# Designing a minibinder against a DUF11 domain

How does a small protein hold on to a surface made mostly of beta strands? Strands offer backbone hydrogen bonds, but their side chains here mix greasy patches with charged groups, and a partner has to accommodate both. The target is a DUF11 domain-containing protein from a Deltaproteobacteria bacterium, and the binder has 78 residues.

Target sequence: MTPRQLRWMLTVLGGLALARGGASIFSRPEQEVLYAAYTLPPTCLSSGCITIYTLTVGNTGTEDQEQVRVRLHDSGLQAAVLPPTVRTFGKVERPFAMSEDAGVRTYALGRLRPGDRVELSFALRTASPAAAPPWDAILAGVDPARGTARAGDPAAVSLGRLLYTVFGVRWW

Starting binder: MEKELYYHTEIDDVRVDVYAYYDEDGDVDRFLFEITDKDDPENYLPFSIPADFLDGGIKEFIEKLVDNFKDYFRRRRA

Folding the sequences together gives this model.
């Protein structure tokens, strides 16, 4: 093999590696549901404190999820919780259903298409700021119809994958 | 089902809109708050509070609440 032939082959292999790396990075998983939970600091009056909780759930995969459920522990949700306020992004059209069994409230979000996401936000009333439960005490799970959910911000997922695509380095 | 704008204010870079939902007797059942980043109106957070919590204290609640949202909006802008 001549030095010119070797150089040509390395150029072709390098080009194929870049193409494969690029295709791999732009390849979204078929089944991926991400969720992100956030808690604002308590806001207190003489009558008690309000702590605001947010949960974002999104289908970041390429397949439809026929149903995604959010389960919340009643032991973490103090008494007299109002239903969550819902923001939807994409084509989220089904009314949400809530059920309660054995100390767990289940919110059935319905169908989430690729790119759809739902933000749930609610307030808990407590007697003191220290009584506000952490999300670990509230969130029992996020259950997609296909695959498993994992922690991550659905609104920010494209940036990490874009950076991996452009630079070949995982940034998350 | 029917909401009515009950209170509106703007403090620094935060806009606060409060809507009231009335029961069949005409009393306020709950308030819906929508807290918006004035620099990015799509960046807002809605939540509901029972009316009895805010009995007479809505301005005090909002003033304290706005301070808590400065960090939240900064996080979402990133």

All structures and binding effects here are computed estimates that only experiments could confirm. Each design is built on the running best and compared with it.

1. What does Arg75Lys do in the binder's helix? Arg75 rests against target Tyr38. Computed binding is essentially unchanged, so the starting design remains the running best. Lysine reaches the same ring, probably because it too carries its positive charge on a long, flexible chain.

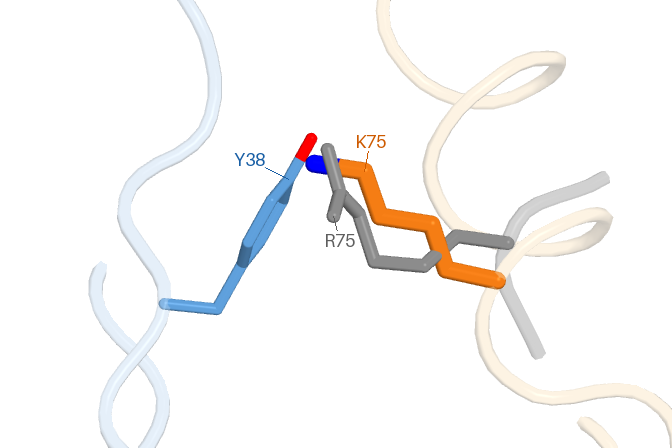
Arg75Lys beside target Tyr38, with the old side chain in gray, the new one in orange and target residues in blue. In every panel, a dashed line is a polar contact in that particular model; the text follows the consensus of the predictions, so the two can differ.

2. How do Leu32Ser and Glu60Leu fare together? Binder Leu32, on a strand, only grazes target Thr85, while Glu60 in the helix leans on target Leu45. The pair makes little predicted difference and is dropped. Ser32 has no lasting contact, and Leu60 meets the same leucine as before, which glutamate's carbon chain may already cover adequately.

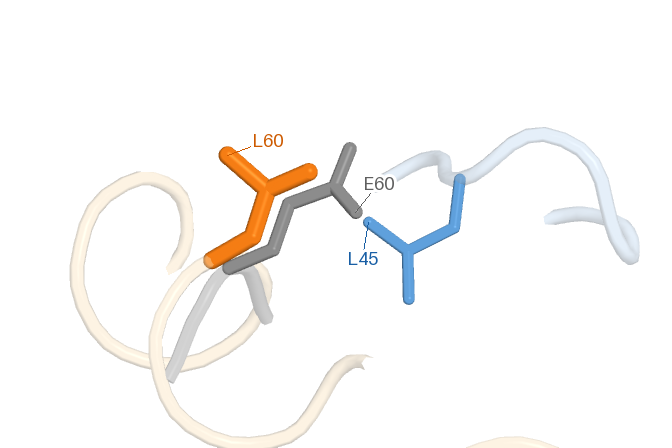
Glu60Leu beside target Leu45.

3. What happens with Tyr44Gln and Asn68Asp? Tyr44, on the binder's interface strand, lies against target Arg87 and hydrogen-bonds to it through both backbone and side chain. Helix residue Asn68 touches target Pro41 and hydrogen-bonds to its backbone and to Thr43. The pair is computed to be favorable and becomes the running best. Gln44 keeps only the backbone bond, and Asp68 only its contact with Pro41. Losing hydrogen bonds hardly explains a gain, and this design cannot apportion the credit.

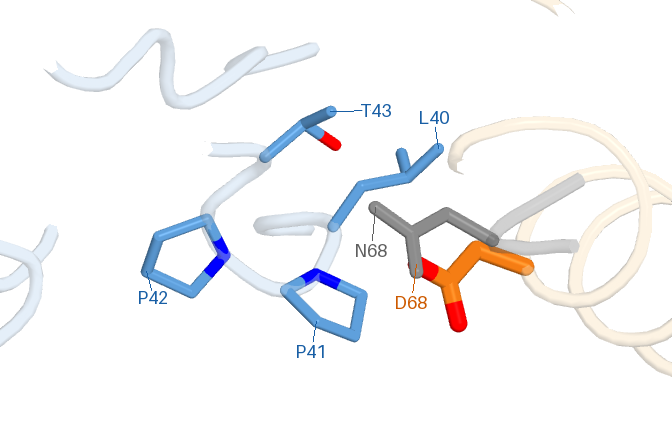
Asn68Asp with target Leu40, Pro41, Pro42 and Thr43.

4. What comes of Phe47Asp and Pro50Leu, both on the interface strand? Phe47 sits against target Ile52, and Pro50 against target Leu82. Computed binding goes down sharply, and both are rejected. The variant cannot be placed reliably on the target, so its contacts are unknown. Burying a charge beside isoleucine is probably costly, and removing proline may loosen the end of the strand; either could be responsible.

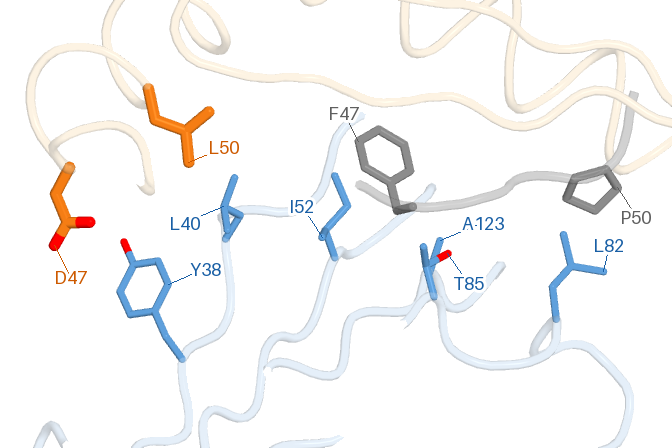
Phe47Asp and Pro50Leu laid onto the earlier design's pose, with target Tyr38, Leu40, Ile52, Leu82, Thr85 and Ala123.

5. How does Glu60Leu behave alongside Arg76Tyr? Glu60 touches target Leu45, while Arg76, near the helix end, forms a salt bridge with target Glu119 but also lies close to the like-charged Arg117. Predicted binding stays level, and neither is kept. Leu60 again meets target Leu45, and Tyr76 merely brushes Ala155. Removing an attraction and a repulsion together may roughly cancel.

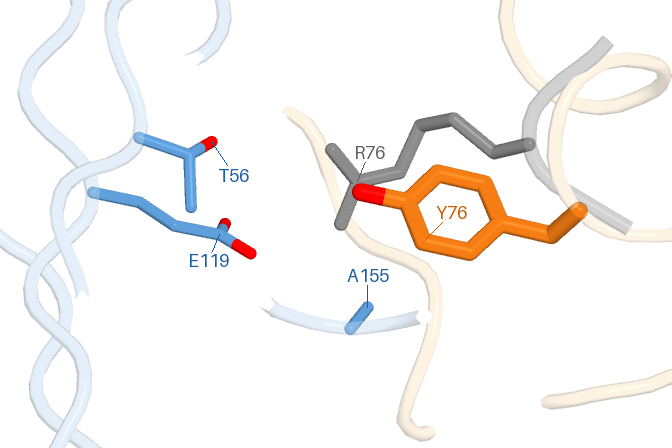
Arg76Tyr with target Thr56, Glu119 and Ala155.

6. What is the effect of Glu60Ala with Phe69His? Glu60 covers target Leu45, and Phe69 extends from the helix onto target Leu40 and Ile52. The pair is predicted to diminish binding and is discarded. Ala60 hardly reaches its neighbor. His69 keeps Leu40 and gains contact and a hydrogen bond with target Pro41, but leaves Ile52. Thinner hydrophobic cover is a plausible cause, though the two substitutions cannot be separated.

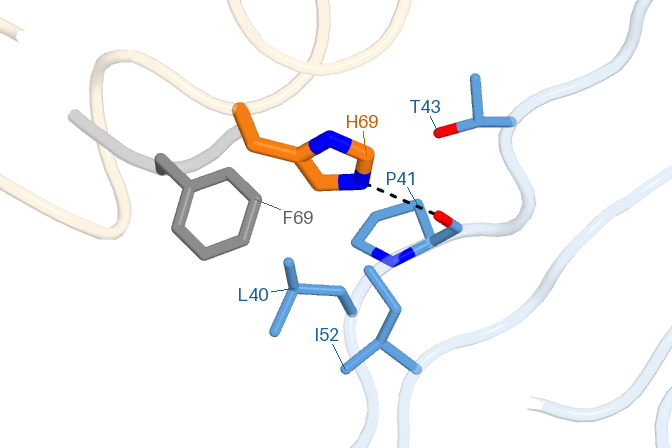
Phe69His with target Leu40, Pro41, Thr43 and Ile52.

7. Where do Pro41Leu and Tyr72Phe lead? The binder's Pro41 is a loop residue with no persistent target contact, while Tyr72 in the helix lies on target Tyr38 and Leu40. Computed binding barely moves, and the running best stands. Leu41 stays clear of the target, and Phe72 keeps both neighbors and adds Thr54, suggesting that the ring matters more than the hydroxyl.

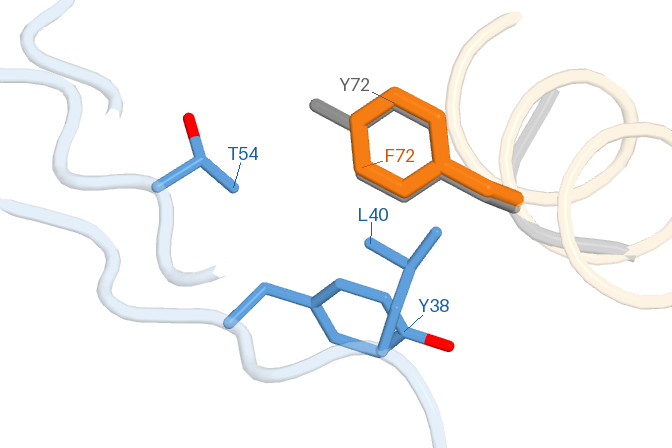
Tyr72Phe with target Tyr38, Leu40 and Thr54.

8. What do the loop substitutions Asp40Glu and Glu42Arg do? In the running best, Asp40 forms a salt bridge with target Arg170, and Glu42 touches target Trp172 while its backbone bonds to Arg87. The predicted effect is neutral, so they are left behind. Only the bond to Arg87 survives, presumably because a backbone interaction depends little on side-chain charge.

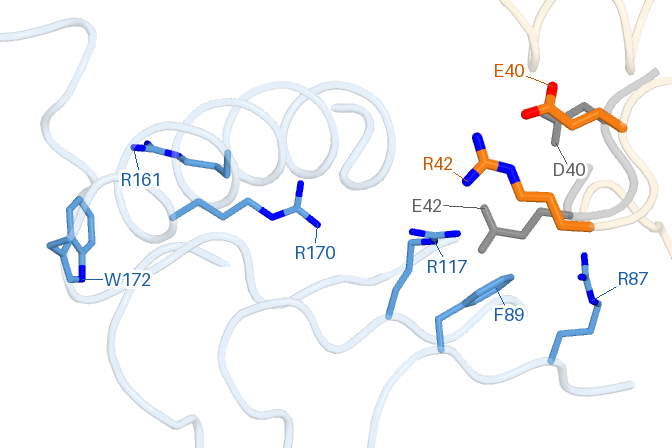
Glu42Arg and Asp40Glu with target Arg87, Phe89, Arg117, Arg161, Arg170 and Trp172.

9. What follows from Arg75Ala? Arg75 now both rests on target Tyr38 and hydrogen-bonds to it. Computed binding is about the same, and arginine stays. Ala75 makes no regular contact, so with lysine also tolerated, this position seems to contribute little.

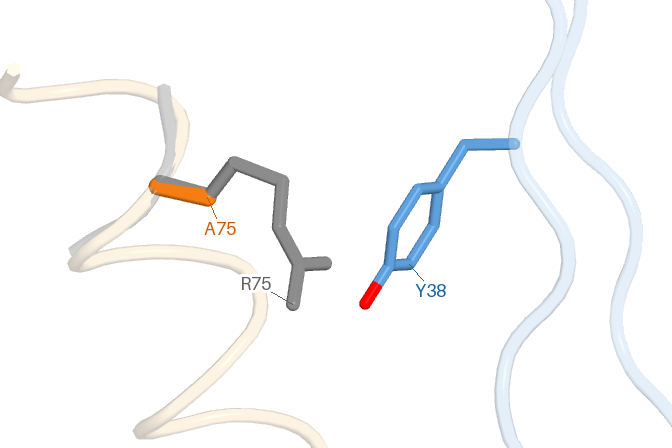
Arg75Ala beside target Tyr38.

10. How does the binder respond to Ser48Leu and Asp55Asn? Ser48, on the interface strand, just skims target Leu82, Thr85 and Ala123, while Asp55 in the following loop has no stable contact. Computed binding goes up, giving a new running best. Leu48 settles against target Leu82 and Pro83, and Asn55 remains out of contact. Covering that nonpolar patch is the likelier explanation, but the lost charge could also contribute.

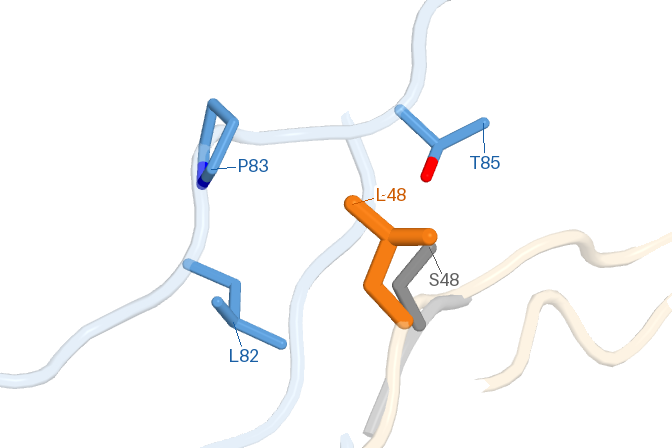
Ser48Leu with target Leu82, Pro83 and Thr85.

11. What does Phe53Gln change? This loop phenylalanine touches target Leu45, Ser47, Gly48, Cys49, Ile50 and Arg125, and its backbone bonds to Ser47. The prediction shows no real shift, and Phe53 is retained. Glutamine keeps only the backbone bond and the contact with Arg125. The contacts do not explain why so much packing can be lost so cheaply.

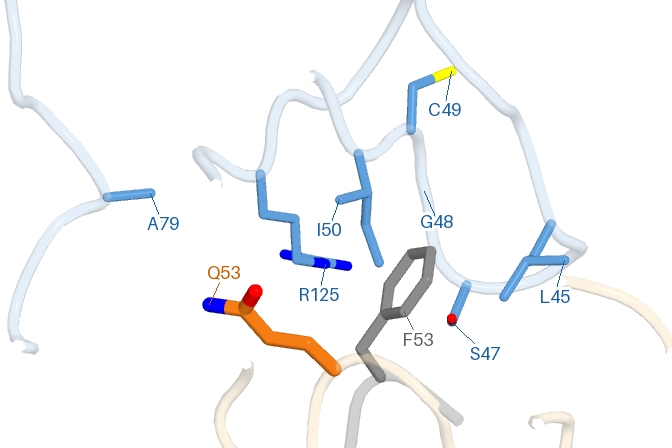
Phe53Gln with target Leu45, Ser47, Gly48, Cys49, Ile50, Ala79 and Arg125.

12. What about Leu65Met, in the middle of the helix? Leu65 presses on target Thr43. The substitution is predicted to boost binding and joins the running best. Met65 touches the same threonine, but farther along, binder Arg75 bonds to the backbone of target Thr39, and Arg76 gains contact with Tyr38 and a salt bridge to Asp153. The flexible, unbranched methionine may let the helix seat more comfortably.

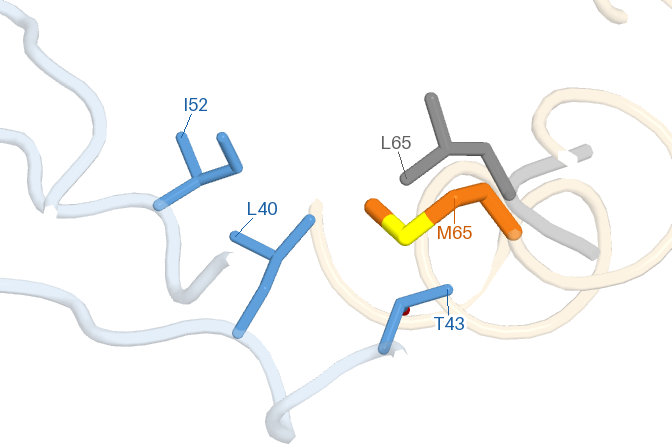
Leu65Met with target Leu40, Thr43 and Ile52.

13. What results from Arg30His with Glu42Asp? Arg30 reaches from a binder strand to target Leu82, and Glu42 bonds through its backbone to target Arg87. Computed binding holds steady, and the pair is not adopted. Both interactions persist, so neither seems to require the original side chain.

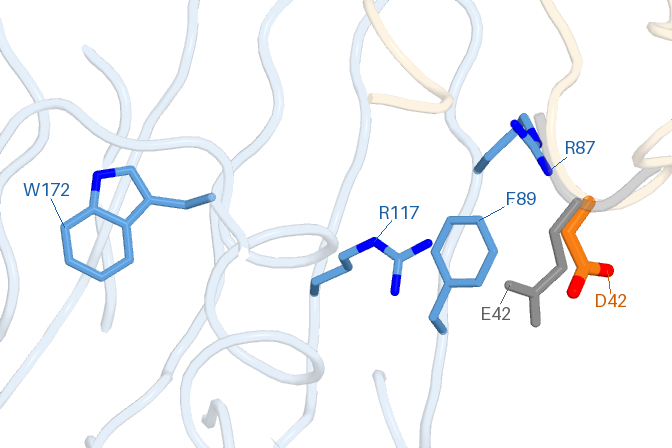
Glu42Asp with target Arg87, Phe89, Arg117 and Trp172.

14. How do Leu54His and Ala78His play out? Loop residue Leu54 lightly touches target Leu45, and the binder's terminal Ala78 grazes target Ala156. No appreciable change is predicted, so the running best stays. His54 brushes target Leu45 and Ser46, while His78 has no consistent partner. Both positions are probably too peripheral to matter much.

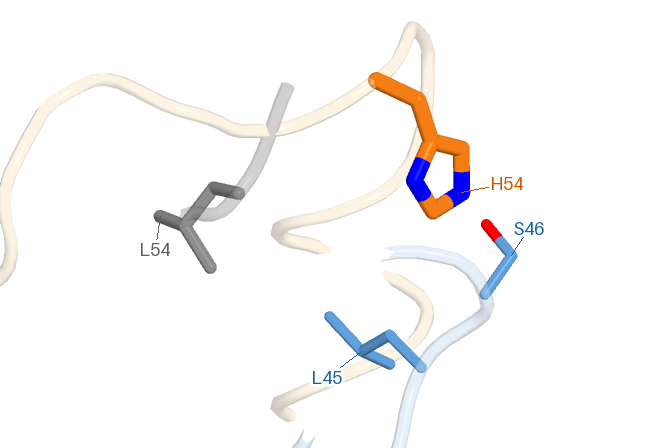
Leu54His, with the old binder laid onto the new pose, beside target Leu45 and Ser46.

15. What does Gln44Tyr, restoring the starting residue, do? Gln44 now lies against target Arg87 as well as bonding to it through the backbone. The reversal is computed to be unfavorable, so glutamine stays. Tyrosine makes the same local contacts, but elsewhere binder Leu45, Lys64 and Tyr72 lose touch with target Ile52, Leu45 and Thr54, respectively. The bulkier ring may shift how the binder sits. This supports a role for Gln44 in the third design's predicted gain, while that of Asp68 remains unknown.

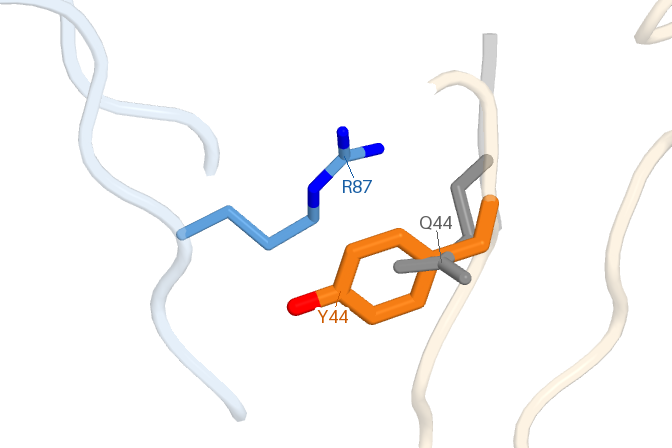
Gln44Tyr beside target Arg87.

The overall best is the twelfth design, carrying Tyr44Gln, Ser48Leu, Asp55Asn, Leu65Met and Asn68Asp. Its predicted binding is far better than the starting design's, and its interface is modelled with confidence.

Final binder: MEKELYYHTEIDDVRVDVYAYYDEDGDVDRFLFEITDKDDPENQLPFLIPADFLNGGIKEFIEKMVDDFKDYFRRRRA

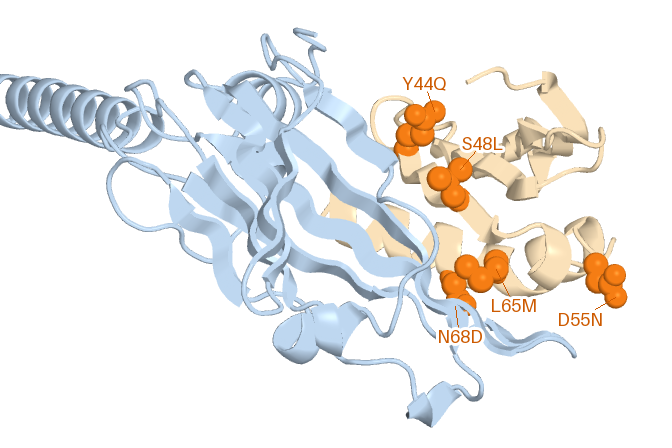
The final complex, with the target in pale blue, the binder in pale orange and side chains that differ from the start as orange spheres.

So what does this target want? The predictions favor a strand held by backbone hydrogen bonds, from binder positions 42 and 44 to target Arg87 and from Pro46 to target Ser121, with glutamine preferred over tyrosine at 44. The strand should continue with nonpolar side chains: Phe47 on target Ile52, Leu48 on Leu82 and Pro83, and Pro50 on Leu82.

On the helix, the predictions favor methionine over leucine at 65, against target Thr43, and support keeping aromatic rings at 69 and 72 over target Leu40 and Tyr38. Binder positions 30, 53, 54, 75, 76 and 78 appear more forgiving, even where contacts look impressive. Besides tyrosine at 44, the changes to avoid are Phe47Asp with Pro50Leu and Glu60Ala with Phe69His, each a pair that puts a charged or polar group where phenylalanine covered a greasy patch.